# Designing a minibinder for an Anaerobacillus DUF1878 domain-containing protein

Target sequence: METNEEKILKLEFYQELLLSVTNTAYPFYSLIINNKLSKKEVEEIFYLCKHLNNEYEKQKEEGFVTFFPLLTHFVGMLNYKLDPFQTLGALHDQGIYRDLTNELIKASKQT

Starting binder sequence: DDELIEELKELIKKLEKNPKFRRNGIKAKNMLEFFERIMEKFSSGDGEDSEEFGKTIEMFLERMLKRLERLEKEIN

All structures and binding effects described here are computed predictions, and none has been measured.

## Binder helices 2 and 3

Trial 1. Does changing Ile38 to Leu, in binder helix 2, weaken binding relative to the reference (the best design so far, here the starting one)?

Result: Yes, predicted binding is weaker, and the reference stays. Ile38 rests against target Thr111, while the Leu variant has no reliable pose. The two side chains are hydrophobic isomers, so shape probably accounts for the difference.

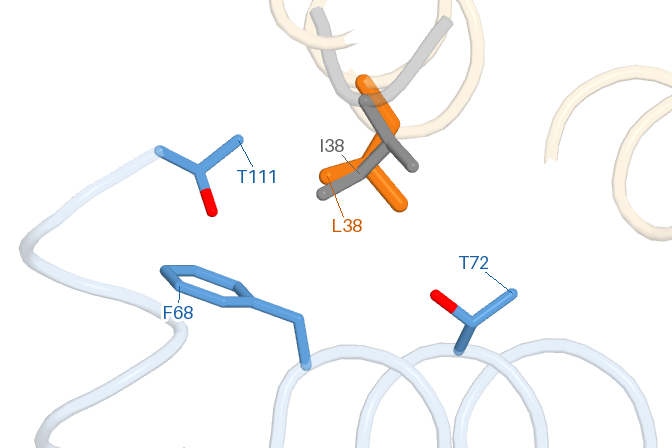
Ile38 to Leu, with the old side chain in gray, the new one in orange, and target Phe68, Thr72 and Thr111 in blue. Here and below, any dashes link polar atoms that lie close in one sampled model; the text goes by what most predictions agree on, which may be fewer bonds.

Trial 2. Where does Lys66 to Arg, in binder helix 3, belong: stronger binder, weaker binder or no change?

Result: A much weaker binder, by prediction. The variant cannot be placed with confidence, although the positive charge is kept and Lys66 has no consistent contact with the target. The contacts do not explain this loss.

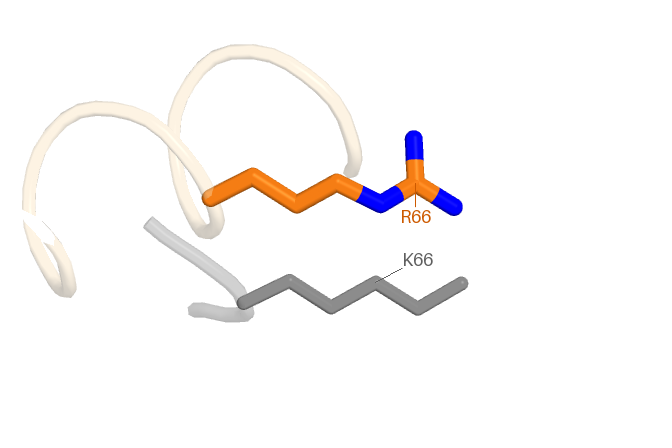
Lys66 to Arg, with no target residue near enough to draw.

Trial 3. Will Phe35 to Gln in helix 2, with Phe60 to Tyr in helix 3, let the binder engage the target more strongly?

Result: No, far less strongly in the model. Phe35 covers target Thr72 and Val75, and Phe60 lies across target Thr72, His73, Gly76 and Met77. The variant's pose is uncertain. Putting a polar amide against Val75 seems more disruptive than adding a hydroxyl to a ring, but neither change is isolated.

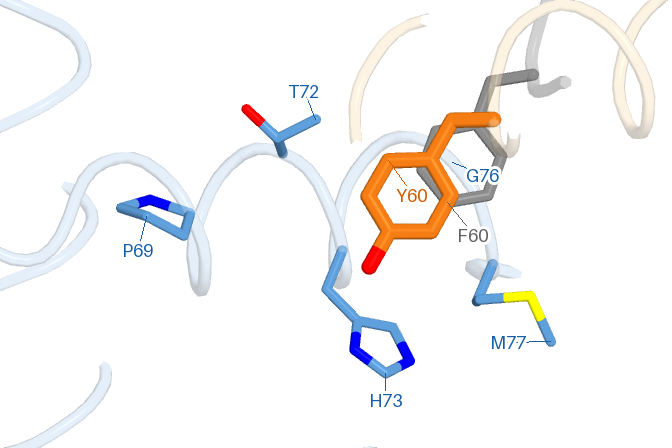
Phe60 to Tyr beside target Pro69, Thr72, His73, Gly76 and Met77.

Trial 4. Do Lys27 to Arg and Phe42 to Gly, both in helix 2, raise, lower or preserve binding?

Result: They lower predicted binding sharply, leaving no dependable pose. In the reference, Lys27 hydrogen-bonds to the backbone of target Lys81 and touches target Asp83, while Phe42 meets target Phe68. Glycine removes that ring contact and tends to destabilize helices, though Arg27 could share the blame.

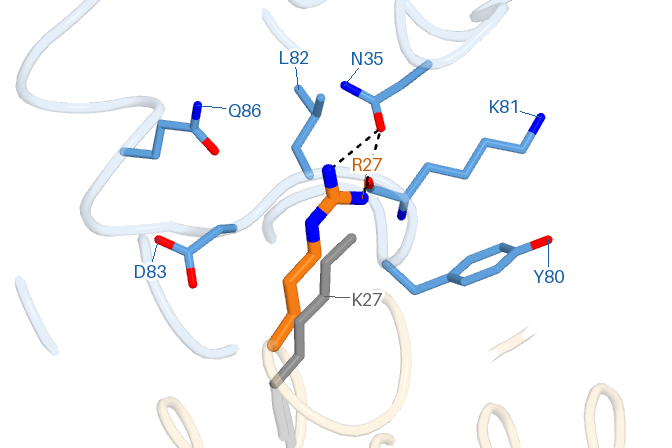
Lys27 to Arg near target Asn35, Tyr80, Lys81, Leu82, Asp83 and Gln86.

## The binder side chain beside target Phe68

Trial 5. Does Lys41 to Ile, in helix 2, make this a weaker binder?

Result: Yes, much weaker in the prediction. Lys41 lies against target Phe68, and the Ile variant finds no convincing placement. Lysine's long, flexible chain and terminal charge may suit an aromatic neighbor in a way that short, branched isoleucine cannot.

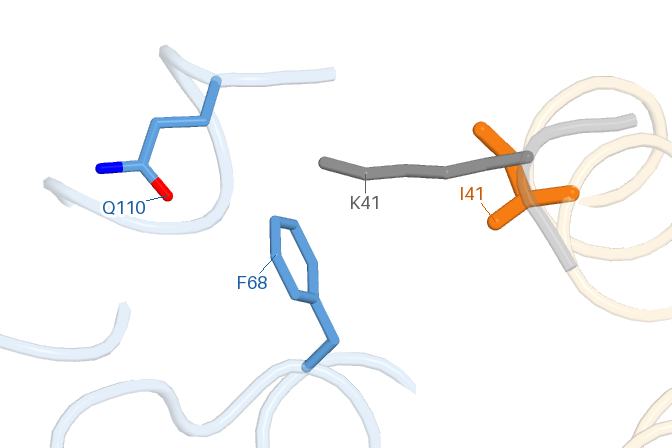
Lys41 to Ile, overlaid on the reference pose near target Phe68 and Gln110.

Trial 6. Stronger, weaker or unchanged: how does the binder fare with Lys41 to Glu and, in helix 3, Arg63 to Lys?

Result: It is predicted to be far weaker, with an unresolved pose. Glu41 shortens the side chain beside target Phe68 and reverses its charge. Arg63 only grazes target Gly76 and Met77, and Lys keeps its charge. Position 41 is therefore the likelier cause, though the pairing prevents certainty.

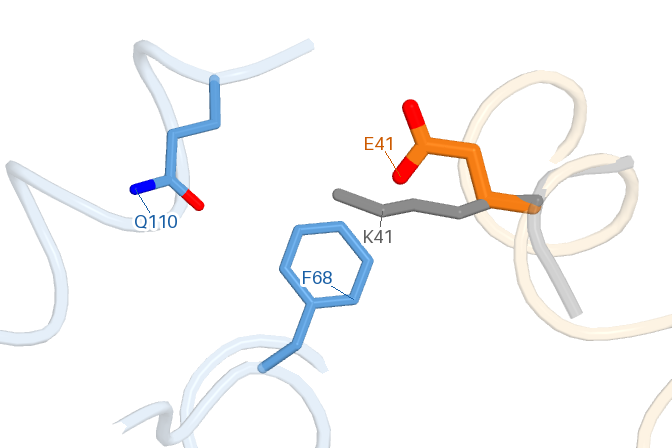
Lys41 to Glu near target Phe68 and Gln110.

Trial 7. Will Lys41 to Ile, combined with Phe53 to Asn in helix 3, strengthen engagement?

Result: No, modelled engagement is much weaker, and no trustworthy pose emerges. Asn removes the ring that sits on target Pro69 and Thr72. Since Ile41 alone already causes a large predicted loss, this trial says little about position 53.

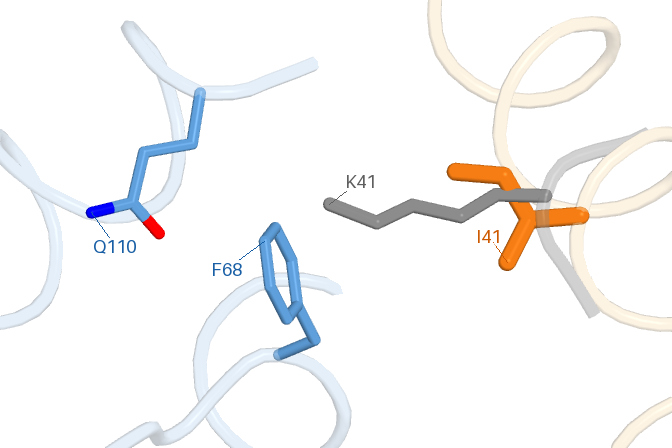
Lys41 to Ile, superimposed on the reference pose beside target Phe68 and Gln110.

## Along the target's helical face and the Tyr80 loop

Trial 8. Does Met31 to Ser, in helix 2, raise, lower or preserve binding?

Result: It roughly preserves predicted binding, and the reference stays. Met31 nestles against target Val75 and Pro84, which the small Ser hardly reaches. Meanwhile binder Lys27 gains a hydrogen bond to target Asn35 and side-chain contact with target Lys81 and Leu82, possibly offsetting the loss.

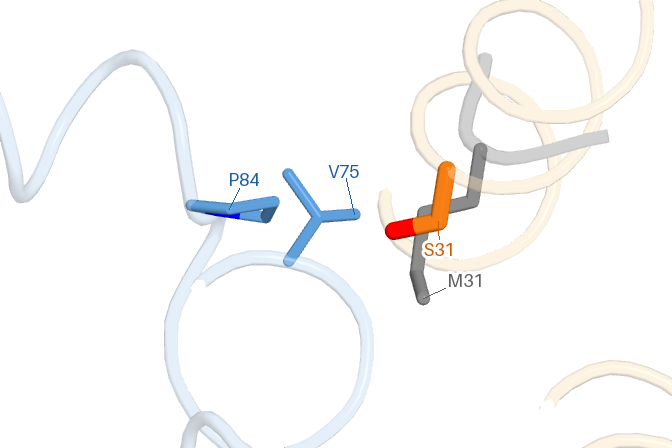
Met31 to Ser beside target Val75 and Pro84.

Trial 9. Is binding weakened by Phe53 to Leu together with Phe60 to Tyr?

Result: No, it is predicted to be about equivalent, so neither change is kept. Leu53 loses steady contact with target Pro69 and Thr72, while Tyr60 touches the same target residues as Phe60. Tyr60 thus appears tolerable, which casts more suspicion on Gln35 in trial 3.

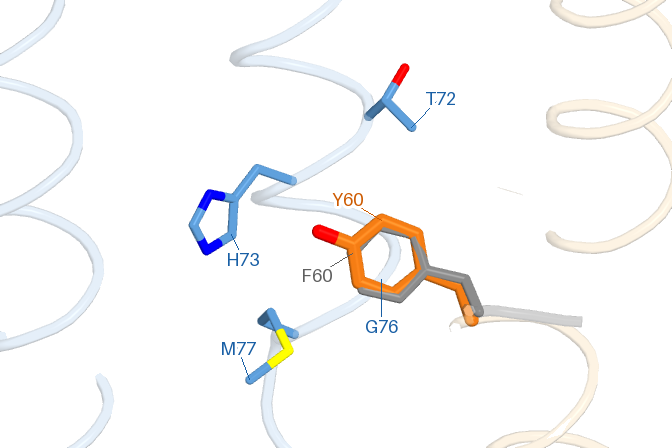
Phe60 to Tyr against target Thr72, His73, Gly76 and Met77.

Trial 10. Do Phe60 to Tyr and binder Leu71 to Phe, both in helix 3, give a stronger binder, a weaker one or no change?

Result: A stronger binder in the prediction, and both changes enter the reference. Tyr60 retains the contacts of Phe60. Binder Leu71 has no lasting partner, whereas Phe71 reaches Tyr80 in a target loop. This new meeting of aromatic rings plausibly helps, although Phe71 is never tested alone.

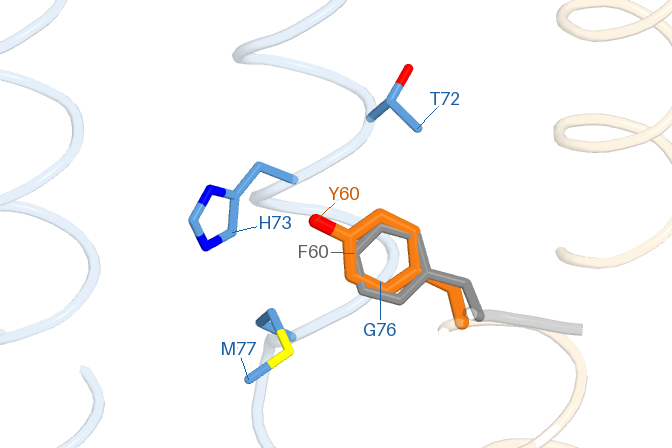
Phe60 to Tyr alongside target Thr72, His73, Gly76 and Met77.

Trial 11. Will Ile38 to Met let the binder engage the target more strongly?

Result: Yes, far more strongly by prediction, and Met38 joins the reference. It keeps the contact with target Thr111 and adds target Phe68, while binder Phe35 now also touches target Gly76. Methionine's unbranched, flexible chain probably spans a gap that suits neither Ile nor Leu as well.

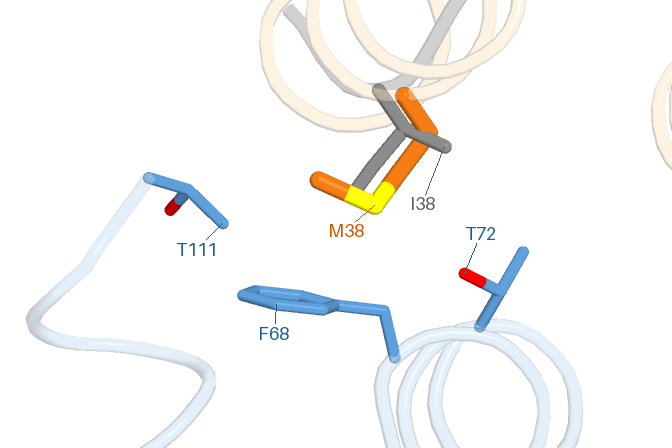
Ile38 to Met among target Phe68, Thr72 and Thr111.

Trial 12. Is binding raised, lowered or preserved by Arg67 to Gln, in helix 3?

Result: Predicted binding is roughly preserved, and Arg67 stays. Both side chains lean on target Tyr80, suggesting that this contact does not require a positive charge.

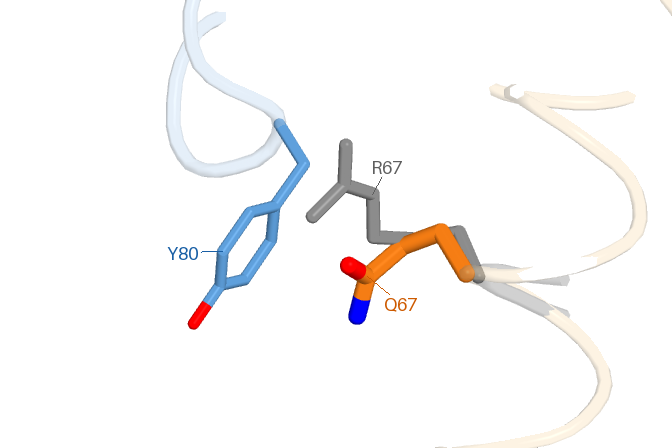
Arg67 to Gln next to target Tyr80.

Trial 13. Do Lys27 to Leu and Met31 to Leu make the binder weaker?

Result: No, it comes out about equal in the model, and the reference stands. Leu27 still touches target Asp83 but cannot make the hydrogen bond that Lys27 now donates to the target Tyr80 backbone. Leu31 keeps target Pro84 and loses Val75. Binder Arg23 gains a hydrogen bond to the target Lys81 backbone, which may compensate.

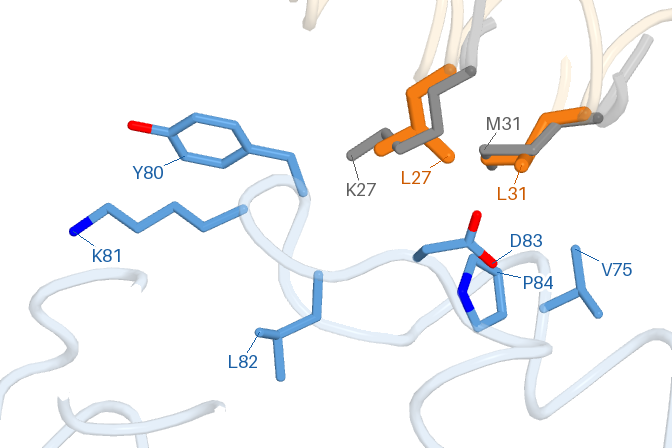
Lys27 to Leu and Met31 to Leu near target Val75, Tyr80, Lys81, Leu82, Asp83 and Pro84.

Trial 14. Which describes Ile57 to Ala with Phe71 to Ile, both in helix 3: stronger, weaker or unchanged?

Result: Much weaker, as predicted, with no well-defined pose. Ile57 only brushes target Thr72, while Phe71 supplies a ring against target Tyr80. Losing that ring may hurt, but earlier references manage with Leu there, so shrinking Ile57 could matter too.

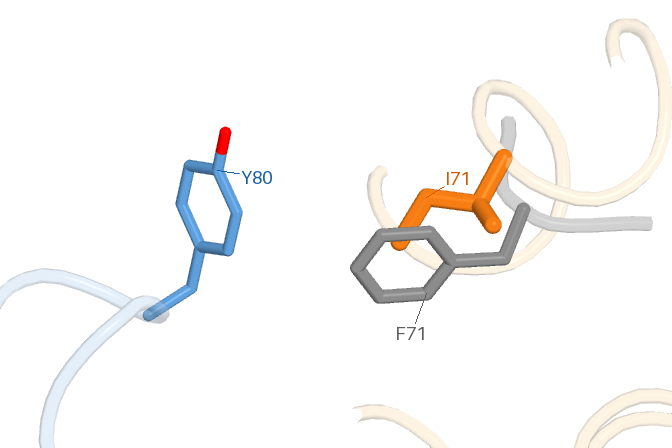
Phe71 to Ile beside target Tyr80.

Trial 15. Will Met31 to Asn and Arg67 to Val tighten engagement?

Result: No, computed engagement is weaker, and the pair is dropped. Asn31 still meets target Val75 and Pro84, and Val67 still meets target Tyr80. Binder Tyr60 gains a hydrogen bond to target His73, but binder Lys27 loses its bond to the Tyr80 backbone. That bond also disappears in trial 13 with no net cost, so the contacts leave the cause unclear.

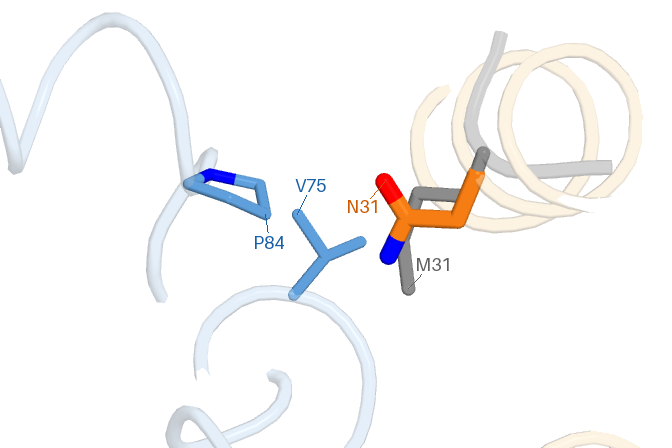
Met31 to Asn against target Val75 and Pro84.

## Around target Pro69

Trial 16. Do Phe53 to Met and Arg63 to Asn raise, lower or preserve binding?

Result: They raise predicted binding, and both pass into the reference. Met53 keeps target Pro69 and Thr72 and extends to His73, while Asn63 gives up the contact Arg63 makes with target Met77. Binder Phe42 gains target Pro69, Ile57 settles onto target Thr72, and Tyr60 hydrogen-bonds to target His73. Flexible methionine may let the surfaces sit closer, but the credit belongs to the pair.

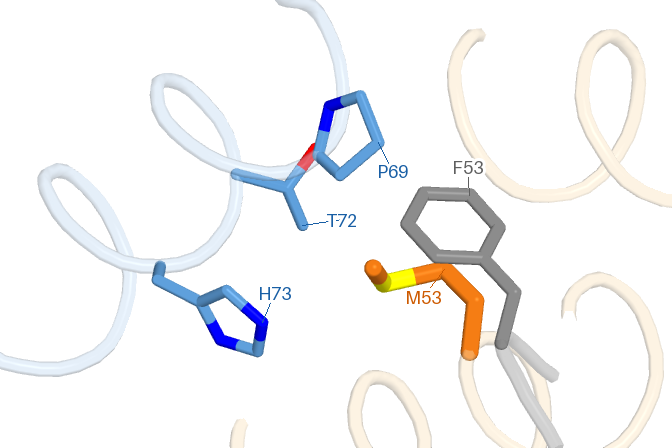
Phe53 to Met beside target Pro69, Thr72 and His73.

Trial 17. Does Phe42 to Trp make this a weaker binder?

Result: Yes, its predicted binding is far weaker, and Phe42 stays. Phe42 touches both target Phe68 and Pro69, whereas Trp42 keeps only Pro69. A hydrogen bond gained between binder Lys27 and the target Lys81 backbone does not make up the difference. The larger ring system probably fits this site poorly.

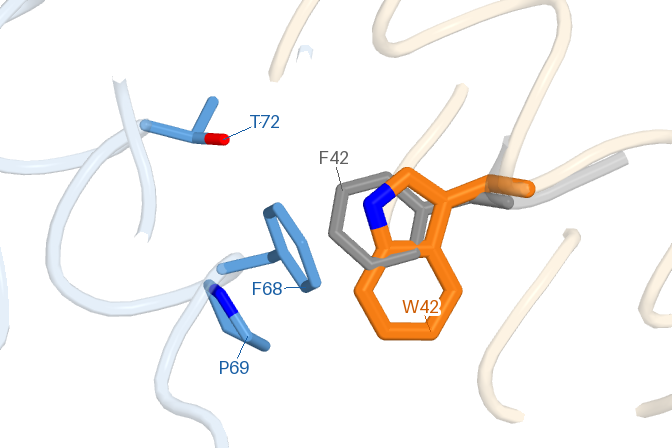
Phe42 to Trp near target Phe68, Pro69 and Thr72.

Trial 18. Do Met53 to Asn and Asn63 to Arg yield a stronger binder, a weaker one or no change?

Result: A much weaker binder in the model, with no credible pose, so the reference stands. Short, polar Asn replaces the side chain covering target Pro69, Thr72 and His73. Asn63 has no regular target contact, and earlier references carry Arg there, making position 53 the more likely source of the loss.

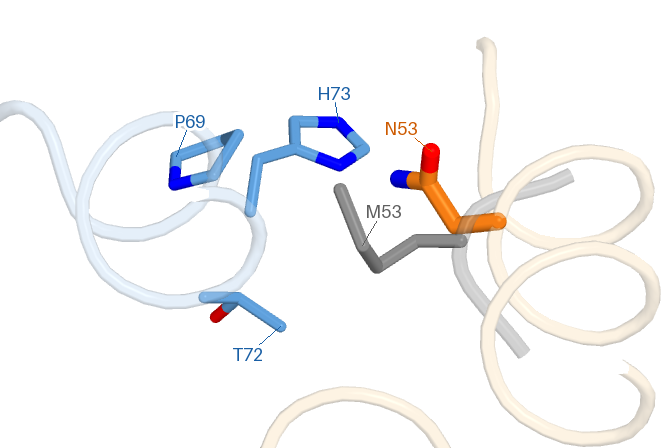
Met53 to Asn, laid onto the reference pose near target Pro69, Thr72 and His73.

## The whole interface

The best design comes from trial 16 and carries Ile38 to Met, Phe53 to Met, Phe60 to Tyr, Arg63 to Asn and Leu71 to Phe. It is predicted to bind far better than the starting design, with a confidently modelled interface.

Final binder sequence: DDELIEELKELIKKLEKNPKFRRNGIKAKNMLEFFERMMEKFSSGDGEDSEEMGKTIEMYLENMLKRLERFEKEIN

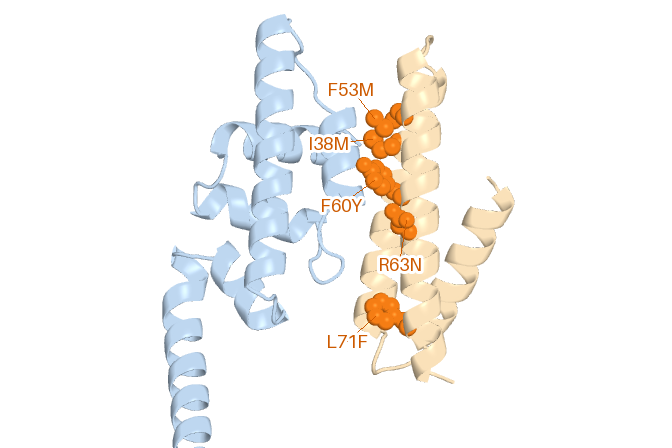
The final complex, with the target in pale blue, the binder in pale orange and side chains that differ from the start as orange spheres.

## What this target wants from a binder

The predictions favor mostly hydrophobic coverage of the target's helical face from Phe68 to Met77. In binder helix 2, Phe34 covers target Leu71, Thr72, Val75 and Phe85, though it is never varied, and Phe35 adds a second ring. Around target Phe68, single changes give the clearest preferences: flexible Met at binder position 38, long Lys at 41 and Phe at 42. Binder Arg37 joins Met38 against target Thr111.

In helix 3, the favored set is Met53 and Ile57 near target Thr72, Tyr60 hydrogen-bonding to target His73, and aromatic Phe71 against target Tyr80. All of this support comes from paired changes. Binder positions 27, 31 and 67 appear more forgiving, although Asn31 with Val67 lowers predicted binding.

The predictions argue against Leu38, Ile41, Trp42 and, for reasons the contacts do not reveal, Arg66. With less certainty, they also discourage polar replacements at 35 and 53, a negative charge at 41, glycine at 42, and smaller side chains at 57 and 71 together.